User: Which surface of the target does this binder cover? The target is a bacteriocin immunity protein from Streptococcus, and the design is a 69-residue minibinder.

Target: MEKEQQRLYDVIKQAYDYPENRANSHLARLLLSASNQLIKNSNPLTIAEQLNQALDDYLQANDLLLPKSLCGFKQSLDAYLLEKG

Starting binder: PSALSLIYYEIAQINFVMAIEELIEFAEMGVSKLSKEDLEVIEVLLDMIKNALEVMKKYEKEKAEDEAQ

In silico complex, binder last:
Amino acid sequence: MEKEQQRLYDVIKQAYDYPENRANSHLARLLLSASNQLIKNSNPLTIAEQLNQALDDYLQANDLLLPKSLCGFKQSLDAYLLEKG
Amino acid sequence: PSALSLIYYEIAQINFVMAIEELIEFAEMGVSKLSKEDLEVIEVLLDMIKNALEVMKKYEKEKAEDEAQ
Repeated sequence: MEKEQQRLYDVIKQAYDYPENRANSHLARLLLSASNQLIKNSNPLTIAEQLNQALDDYLQANDLLLPKSLCGFKQSLDAYLLEKG
Repeated sequence: PSALSLIYYEIAQINFVMAIEELIEFAEMGVSKLSKEDLEVIEVLLDMIKNALEVMKKYEKEKAEDEAQ
């Protein structure tokens, strides 16, 4: 339980530390909102699922490929969800 | 306080500082230059500060109660 919150936070924070992700208002908002939900005692699996879906929706809506600045993040998020799935 | 409470406290501290730093950057950019999208990010940052503060206050109360026993 404790390790899961810290692990998810680290994944989110690492993605937010990329300047390209901070400069994109939509990505910044997604990452910040997920971090905010985490400290509100929300279920980390639910946060990870919603964050993953919101990212996919954003990319699809804007006809974008996954940027390099989110490749590691996406891999970590997918691994997290697979372990809990 | 519990190990989980300490984790939330540490995360809240990081979120609080990060949100303040981002708000300062927006202010330095110039309030009149902020886009609609920038204002939406600022709304999230304000909510983050509020929630982080609540977590830190809860932790300090728990710490004080434990020390009083």

Expert: It covers a mostly helical face. Binder helix 1 lies along target E2, Q5, Y9, K13 and Y16, and helix 2 along target S25, R29, L32, N36 and K40. Both meet target I39. All structures and binding changes here are computed predictions, unconfirmed by measurement.

User: Would A12M hurt how the binder sticks to the target?

Expert: Yes, it is predicted to hurt. A12, in helix 1, only grazes target I39. Methionine does no more, while binder V55 loses its contact with I39, so the extra bulk may disturb the fit. The starting design remains the current lead.

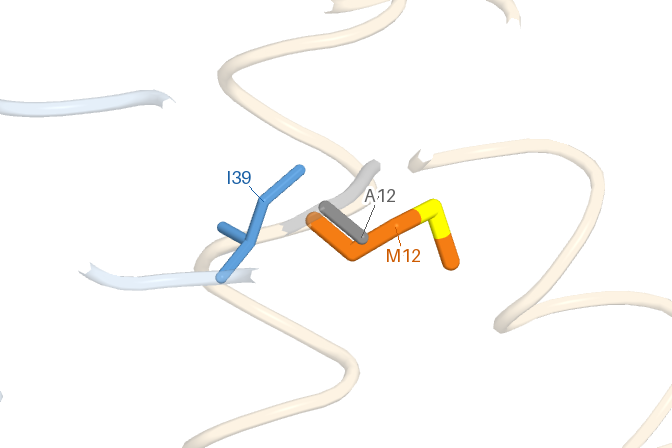
A12M beside target I39, with the old side chain gray, the new one orange and target residues blue. Here and below, any dashes link polar atoms that lie close in one sampled model; only those that persist from model to model count as bonds in the text.

User: Is M18Y with E40Q likely to harm the interaction?

Expert: Yes, it likely does. In helix 1, M18 rests against target K13 and Y16; tyrosine keeps Y16 but trades K13 for a hydrogen bond to target D17. In helix 2, E40Q turns a salt bridge with target R29 into a hydrogen bond and packing. Either substitution could be responsible.

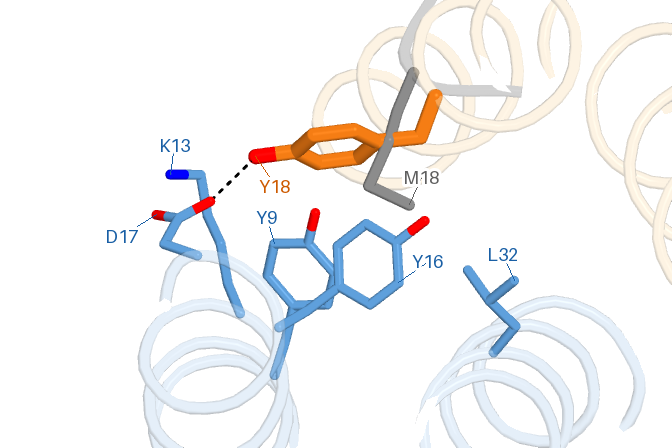
M18Y with target K13, Y16 and D17.

User: Suppose M18N were present. Would this be a poorer binder?

Expert: Yes, a poorer one is predicted. Asparagine touches target Y16 but no longer K13, and binder N15 loses its hydrogen bond to target Y9. Methionine's long, flexible, nonpolar chain seems to span this patch better than a short amide or a rigid ring.

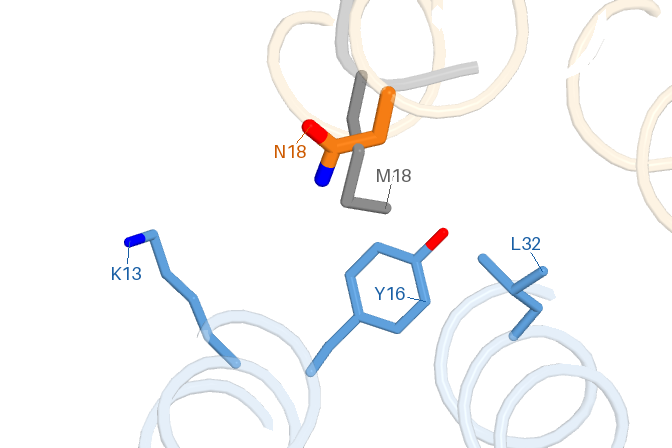
M18N with target K13, Y16 and L32.

User: Would leaving E40Y with N51Q off the panel mean missing a better binder?

Expert: No, this candidate should bind about the same. Tyrosine replaces the salt bridge to target R29 with packing. Further along helix 2, Q51 gives up the hydrogen bond to target N36 and lies against N36, I39 and K40. Binder D47 gains a salt bridge with target K40, so gains and losses may cancel.

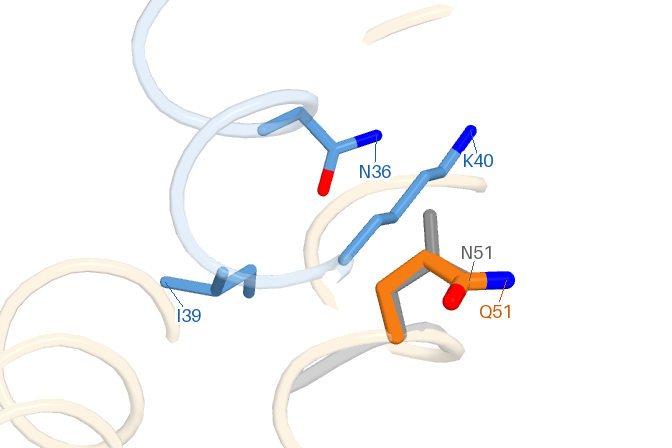
N51Q with target N36, I39 and K40.

User: Does the candidate with I7V and Y8L enhance binding?

Expert: Yes, it enhances predicted binding, and both helix 1 substitutions enter the current lead. V7 keeps isoleucine's contact with target E2. Y8 packs against target Q5 and I39 and hydrogen-bonds to N41, whereas L8 only brushes Q5, L38 and I39. Binder E40 adds packing with target R29, but the contacts do not readily explain the gain.

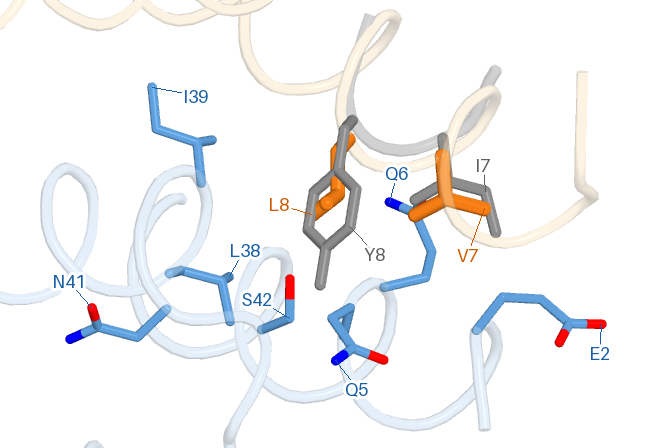
Y8L and I7V with target E2, Q5, L38, I39 and N41.

User: Does L8N with N15E tend to improve or spoil binding?

Expert: It is expected to spoil it. N8 gains a hydrogen bond to target Q5. In the same helix, N15 hydrogen-bonds to target Y9 and S35; glutamate keeps only the S35 bond while pressing against Y9 and I39. Partly burying a charge may be costly, though neither substitution is tested alone.

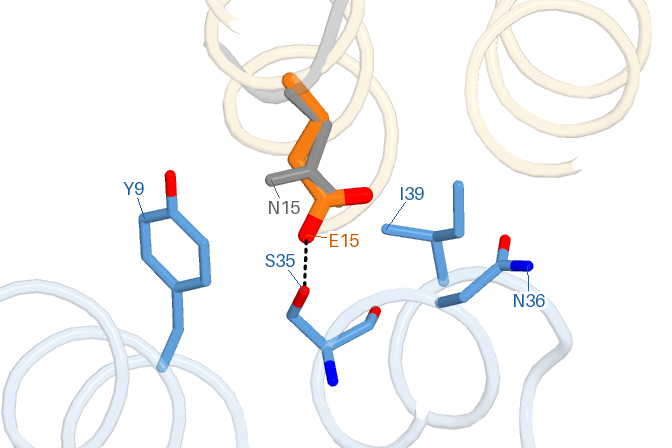
N15E with target Y9, S35 and I39.

User: Would L45R weaken the binder's hold?

Expert: Yes, a weaker hold is predicted. L45, in helix 2, sits against target L32. Arginine retains that contact, and both it and binder E22 gain hydrogen bonds to target Y16. These probably fail to repay the cost of placing a charge in a hydrophobic contact.

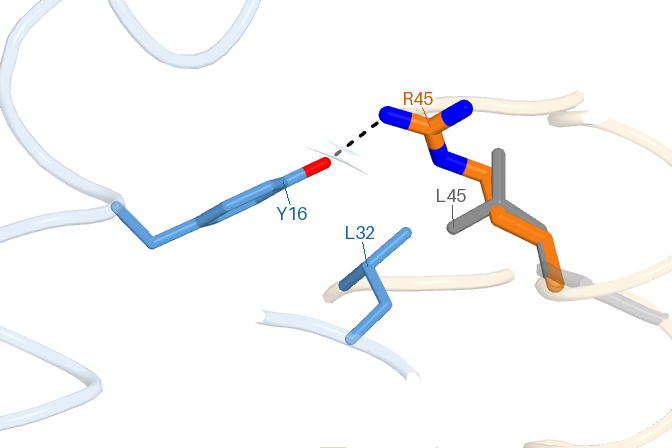
L45R with target Y16 and L32.

User: Is D47N likely to hurt the interaction?

Expert: No, the modelled interaction stays about the same. Both side chains merely skim target N36 from helix 2, which suggests the charge contributes little here.

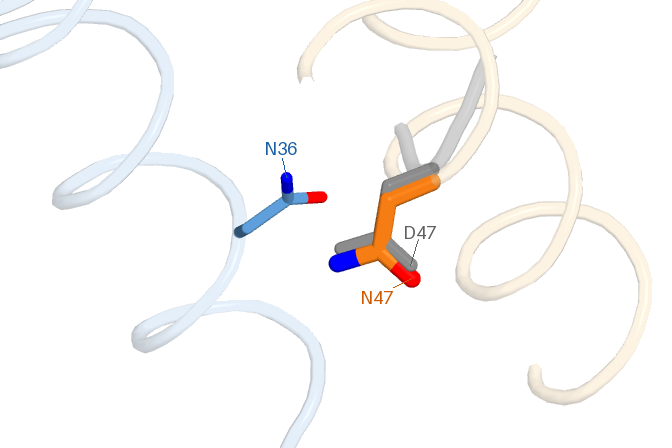
D47N beside target N36.

User: Suppose the binder carried I11H. Would it bind more poorly?

Expert: No, it is predicted to bind better, and H11 joins the current lead. In helix 1, isoleucine contacts target Y9 and I39. Histidine keeps Y9 and reaches target Q6, while binder L8 settles against target I39. A polar ring plausibly suits a site between an aromatic ring and an amide.

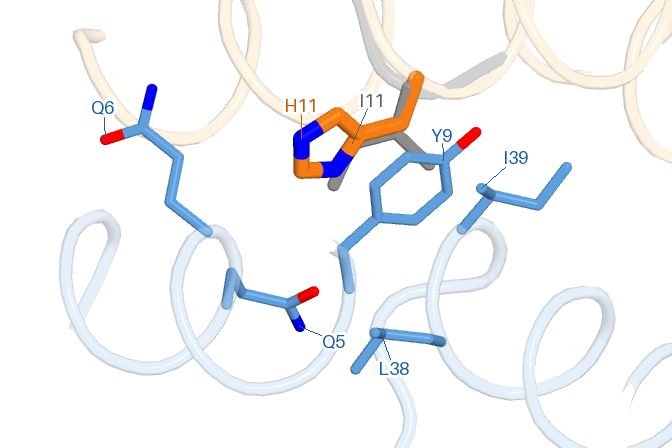
I11H with target Q6, Y9 and I39.

User: If I skip L4Y with V55F, do I miss a better binder?

Expert: No, predicted binding falls sharply. In helix 1, Y4 keeps leucine's contacts with target M1, E2 and Q5 and adds a hydrogen bond to N41. In helix 2, F55 loses most of valine's contact with target I39. Binder A3, V7 and L8 also lose contacts, suggesting that one or both rings unseat this end of the binder.

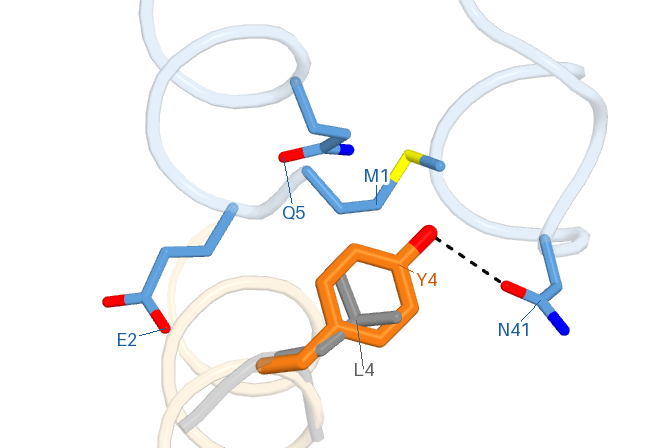
L4Y with target M1, E2, Q5 and N41.

User: Does H11N enhance binding?

Expert: No, computed binding is essentially unaltered, so H11 stays. Asparagine still lies against target Y9, makes a backbone hydrogen bond with it, and hydrogen-bonds to target Q6. A polar side chain reaching both apparently suffices, even without a ring.

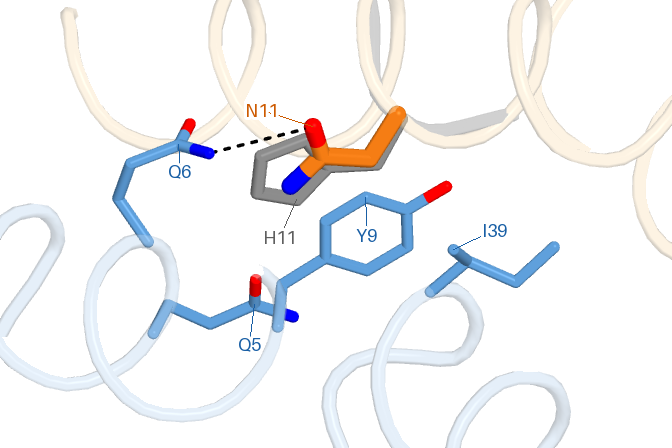
H11N with target Q6 and Y9.

User: Would E22K with N51D improve binding or spoil it?

Expert: It is predicted to improve it, and both pass into the current lead. In helix 1, E22 touches target Y16 and forms a salt bridge with target R22; lysine instead hydrogen-bonds to that arginine's backbone. D51 keeps asparagine's contact with target K40, adding a salt bridge to it and a hydrogen bond to target N36. Elsewhere, binder E40 and L45 loosen from target R29 and L32, respectively. The new polar contacts may outweigh the losses, but neither substitution can take sole credit.

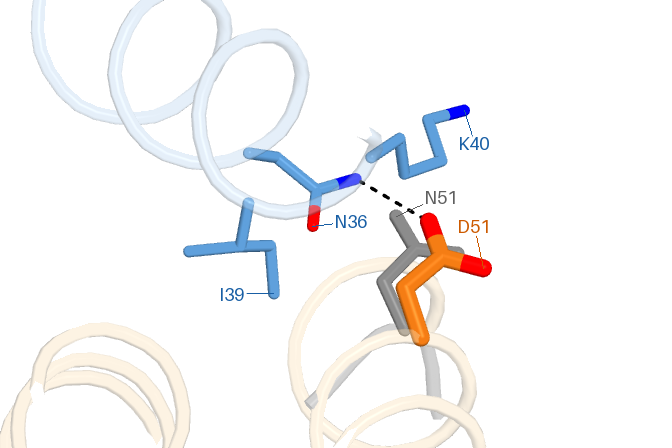
N51D with target N36 and K40.

User: Would I14T with E40L hurt how the binder sticks?

Expert: No, the prediction shows no real effect. In helix 1, threonine preserves isoleucine's contacts with target Y9 and K13. Binder position 40 hardly reaches target R29 as either glutamate or leucine, so there is probably little to lose.

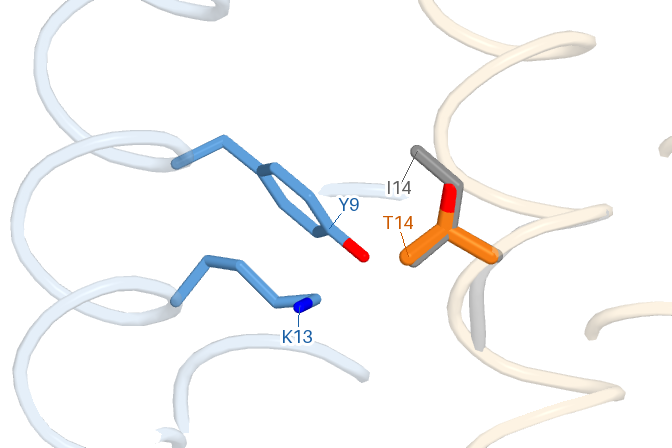
I14T with target Y9 and K13.

User: Is A12L likely to damage the interaction?

Expert: Yes, and the predicted loss is large. Leucine packs against target I39, which alanine scarcely reaches, but binder A3, L8 and D51 lose packing with target E2, N41 and N36, respectively. Binder L8 and H11 now meet target M1. As with methionine, added bulk seems to shift the binder out of place.

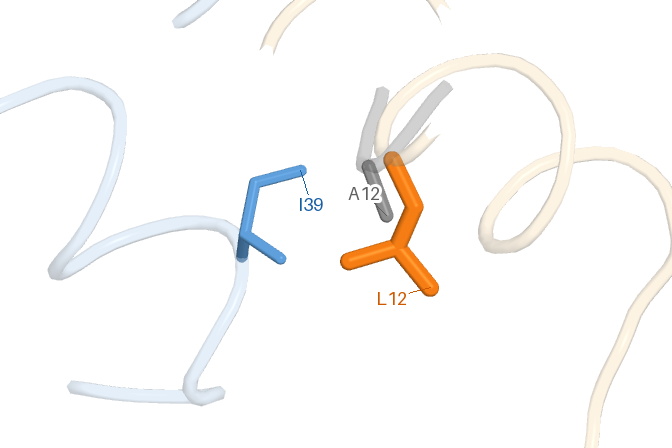
A12L beside target I39.

User: Suppose A3I accompanied A12L. Would that candidate be poorer than the current lead?

Expert: Yes, far poorer in the predictions. Near the start of helix 1, I3 loses alanine's contact with target E2 and finds no stable partner. L12 again presses on target I39, while binder L4, L8 and V55 lose contacts. A12L is very harmful alone, so the effect of A3I is unclear.

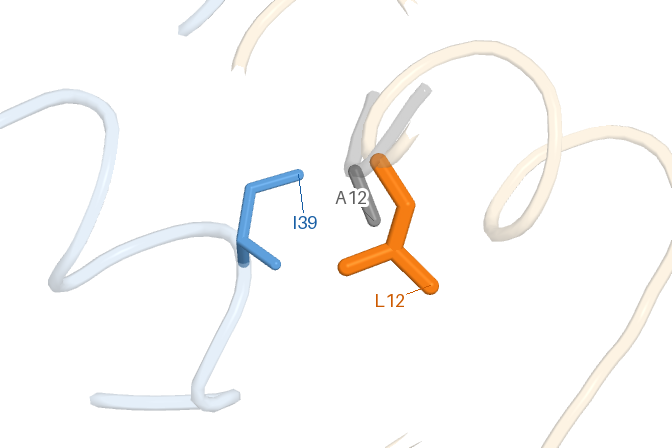
A12L, from the candidate also carrying A3I, beside target I39.

User: Would omitting V7I with D51N mean overlooking a better binder?

Expert: No, expected binding is about the same. I7 keeps target E2 but loses Q6. N51 retains the hydrogen bond to target N36 and gives up the K40 salt bridge, while binder D47 gains a hydrogen bond to N36. That bridge therefore looks dispensable in this combination.

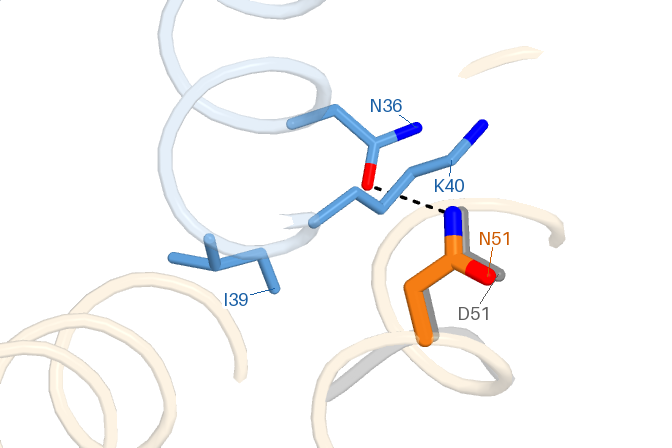
D51N with target N36 and K40.

User: Does H11L with V55W strengthen binding?

Expert: No, it reduces predicted binding. L11 holds on to target Y9 but loses Q6, and W55 forfeits valine's contact with target I39 without finding a lasting replacement. Either loss could matter, and both echo earlier candidates at these positions.

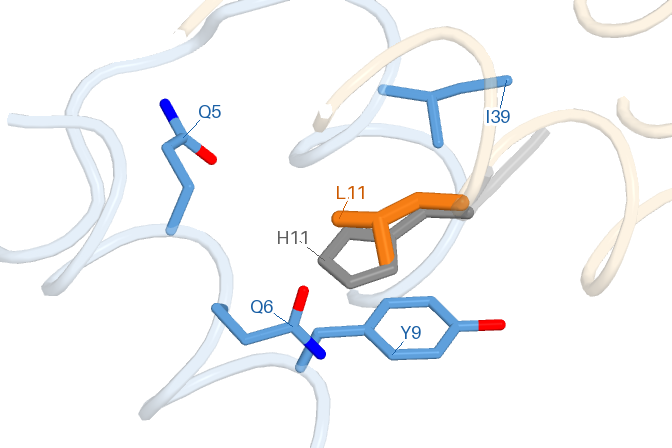
H11L with target Q6, Y9 and I39.

User: Does E37L with D51G tend to improve or spoil binding?

Expert: It is predicted to do neither. In helix 2, L37 keeps glutamate's contact with target H26 and adds S25. Glycine sheds aspartate's interactions with target N36 and K40. Compensation may come from binder E40 regaining its salt bridge with target R29, or binder N15 nestling against target S35 and I39.

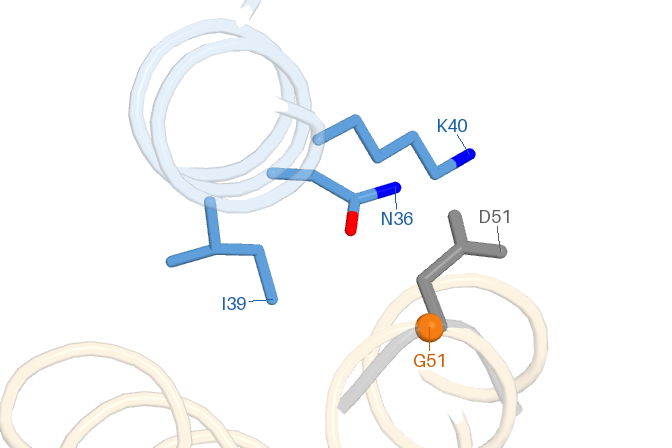
D51G with target N36, I39 and K40.

User: Which design comes out best overall?

Expert: The one carrying I7V, Y8L, I11H, E22K and N51D. It is predicted to bind far better than the start, with a confidently modelled interface.

Final binder: PSALSLVLYEHAQINFVMAIEKLIEFAEMGVSKLSKEDLEVIEVLLDMIKDALEVMKKYEKEKAEDEAQ

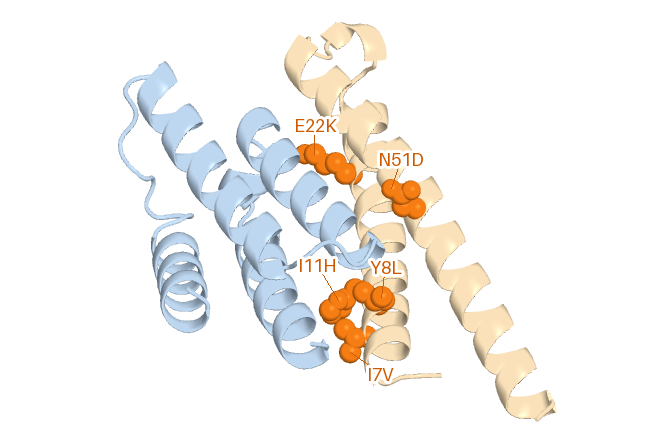
The whole final complex, with the target pale blue, the binder pale orange and side chains that differ from the start as orange spheres.

User: What does this target want from a binder?

Expert: On binder helix 1, the predictions favor histidine or asparagine at 11 to reach target Q6 and Y9, and flexible methionine at 18 across target K13 and Y16. Paired substitutions also support leucine at 8 near target I39, and neutral asparagine at 15 to hydrogen-bond with target Y9 and S35.

On helix 2, they favor leucine over arginine at 45 and, less certainly, compact valine at 55 against target I39. Binder V41, V44 and M48 supply nonpolar packing around target R29 and L32, though no candidate varies them. Binder K22 and D51 are favored as a pair, yet position 51 tolerates change in the combinations tried, as do 14, 37, 40 and 47.

The predictions argue against enlarging binder A12, against charge at 45 and possibly 15, and against the combinations placing aromatic rings at 4 or 55. Around target I39 especially, they favor modest side chains that leave neighbouring contacts intact.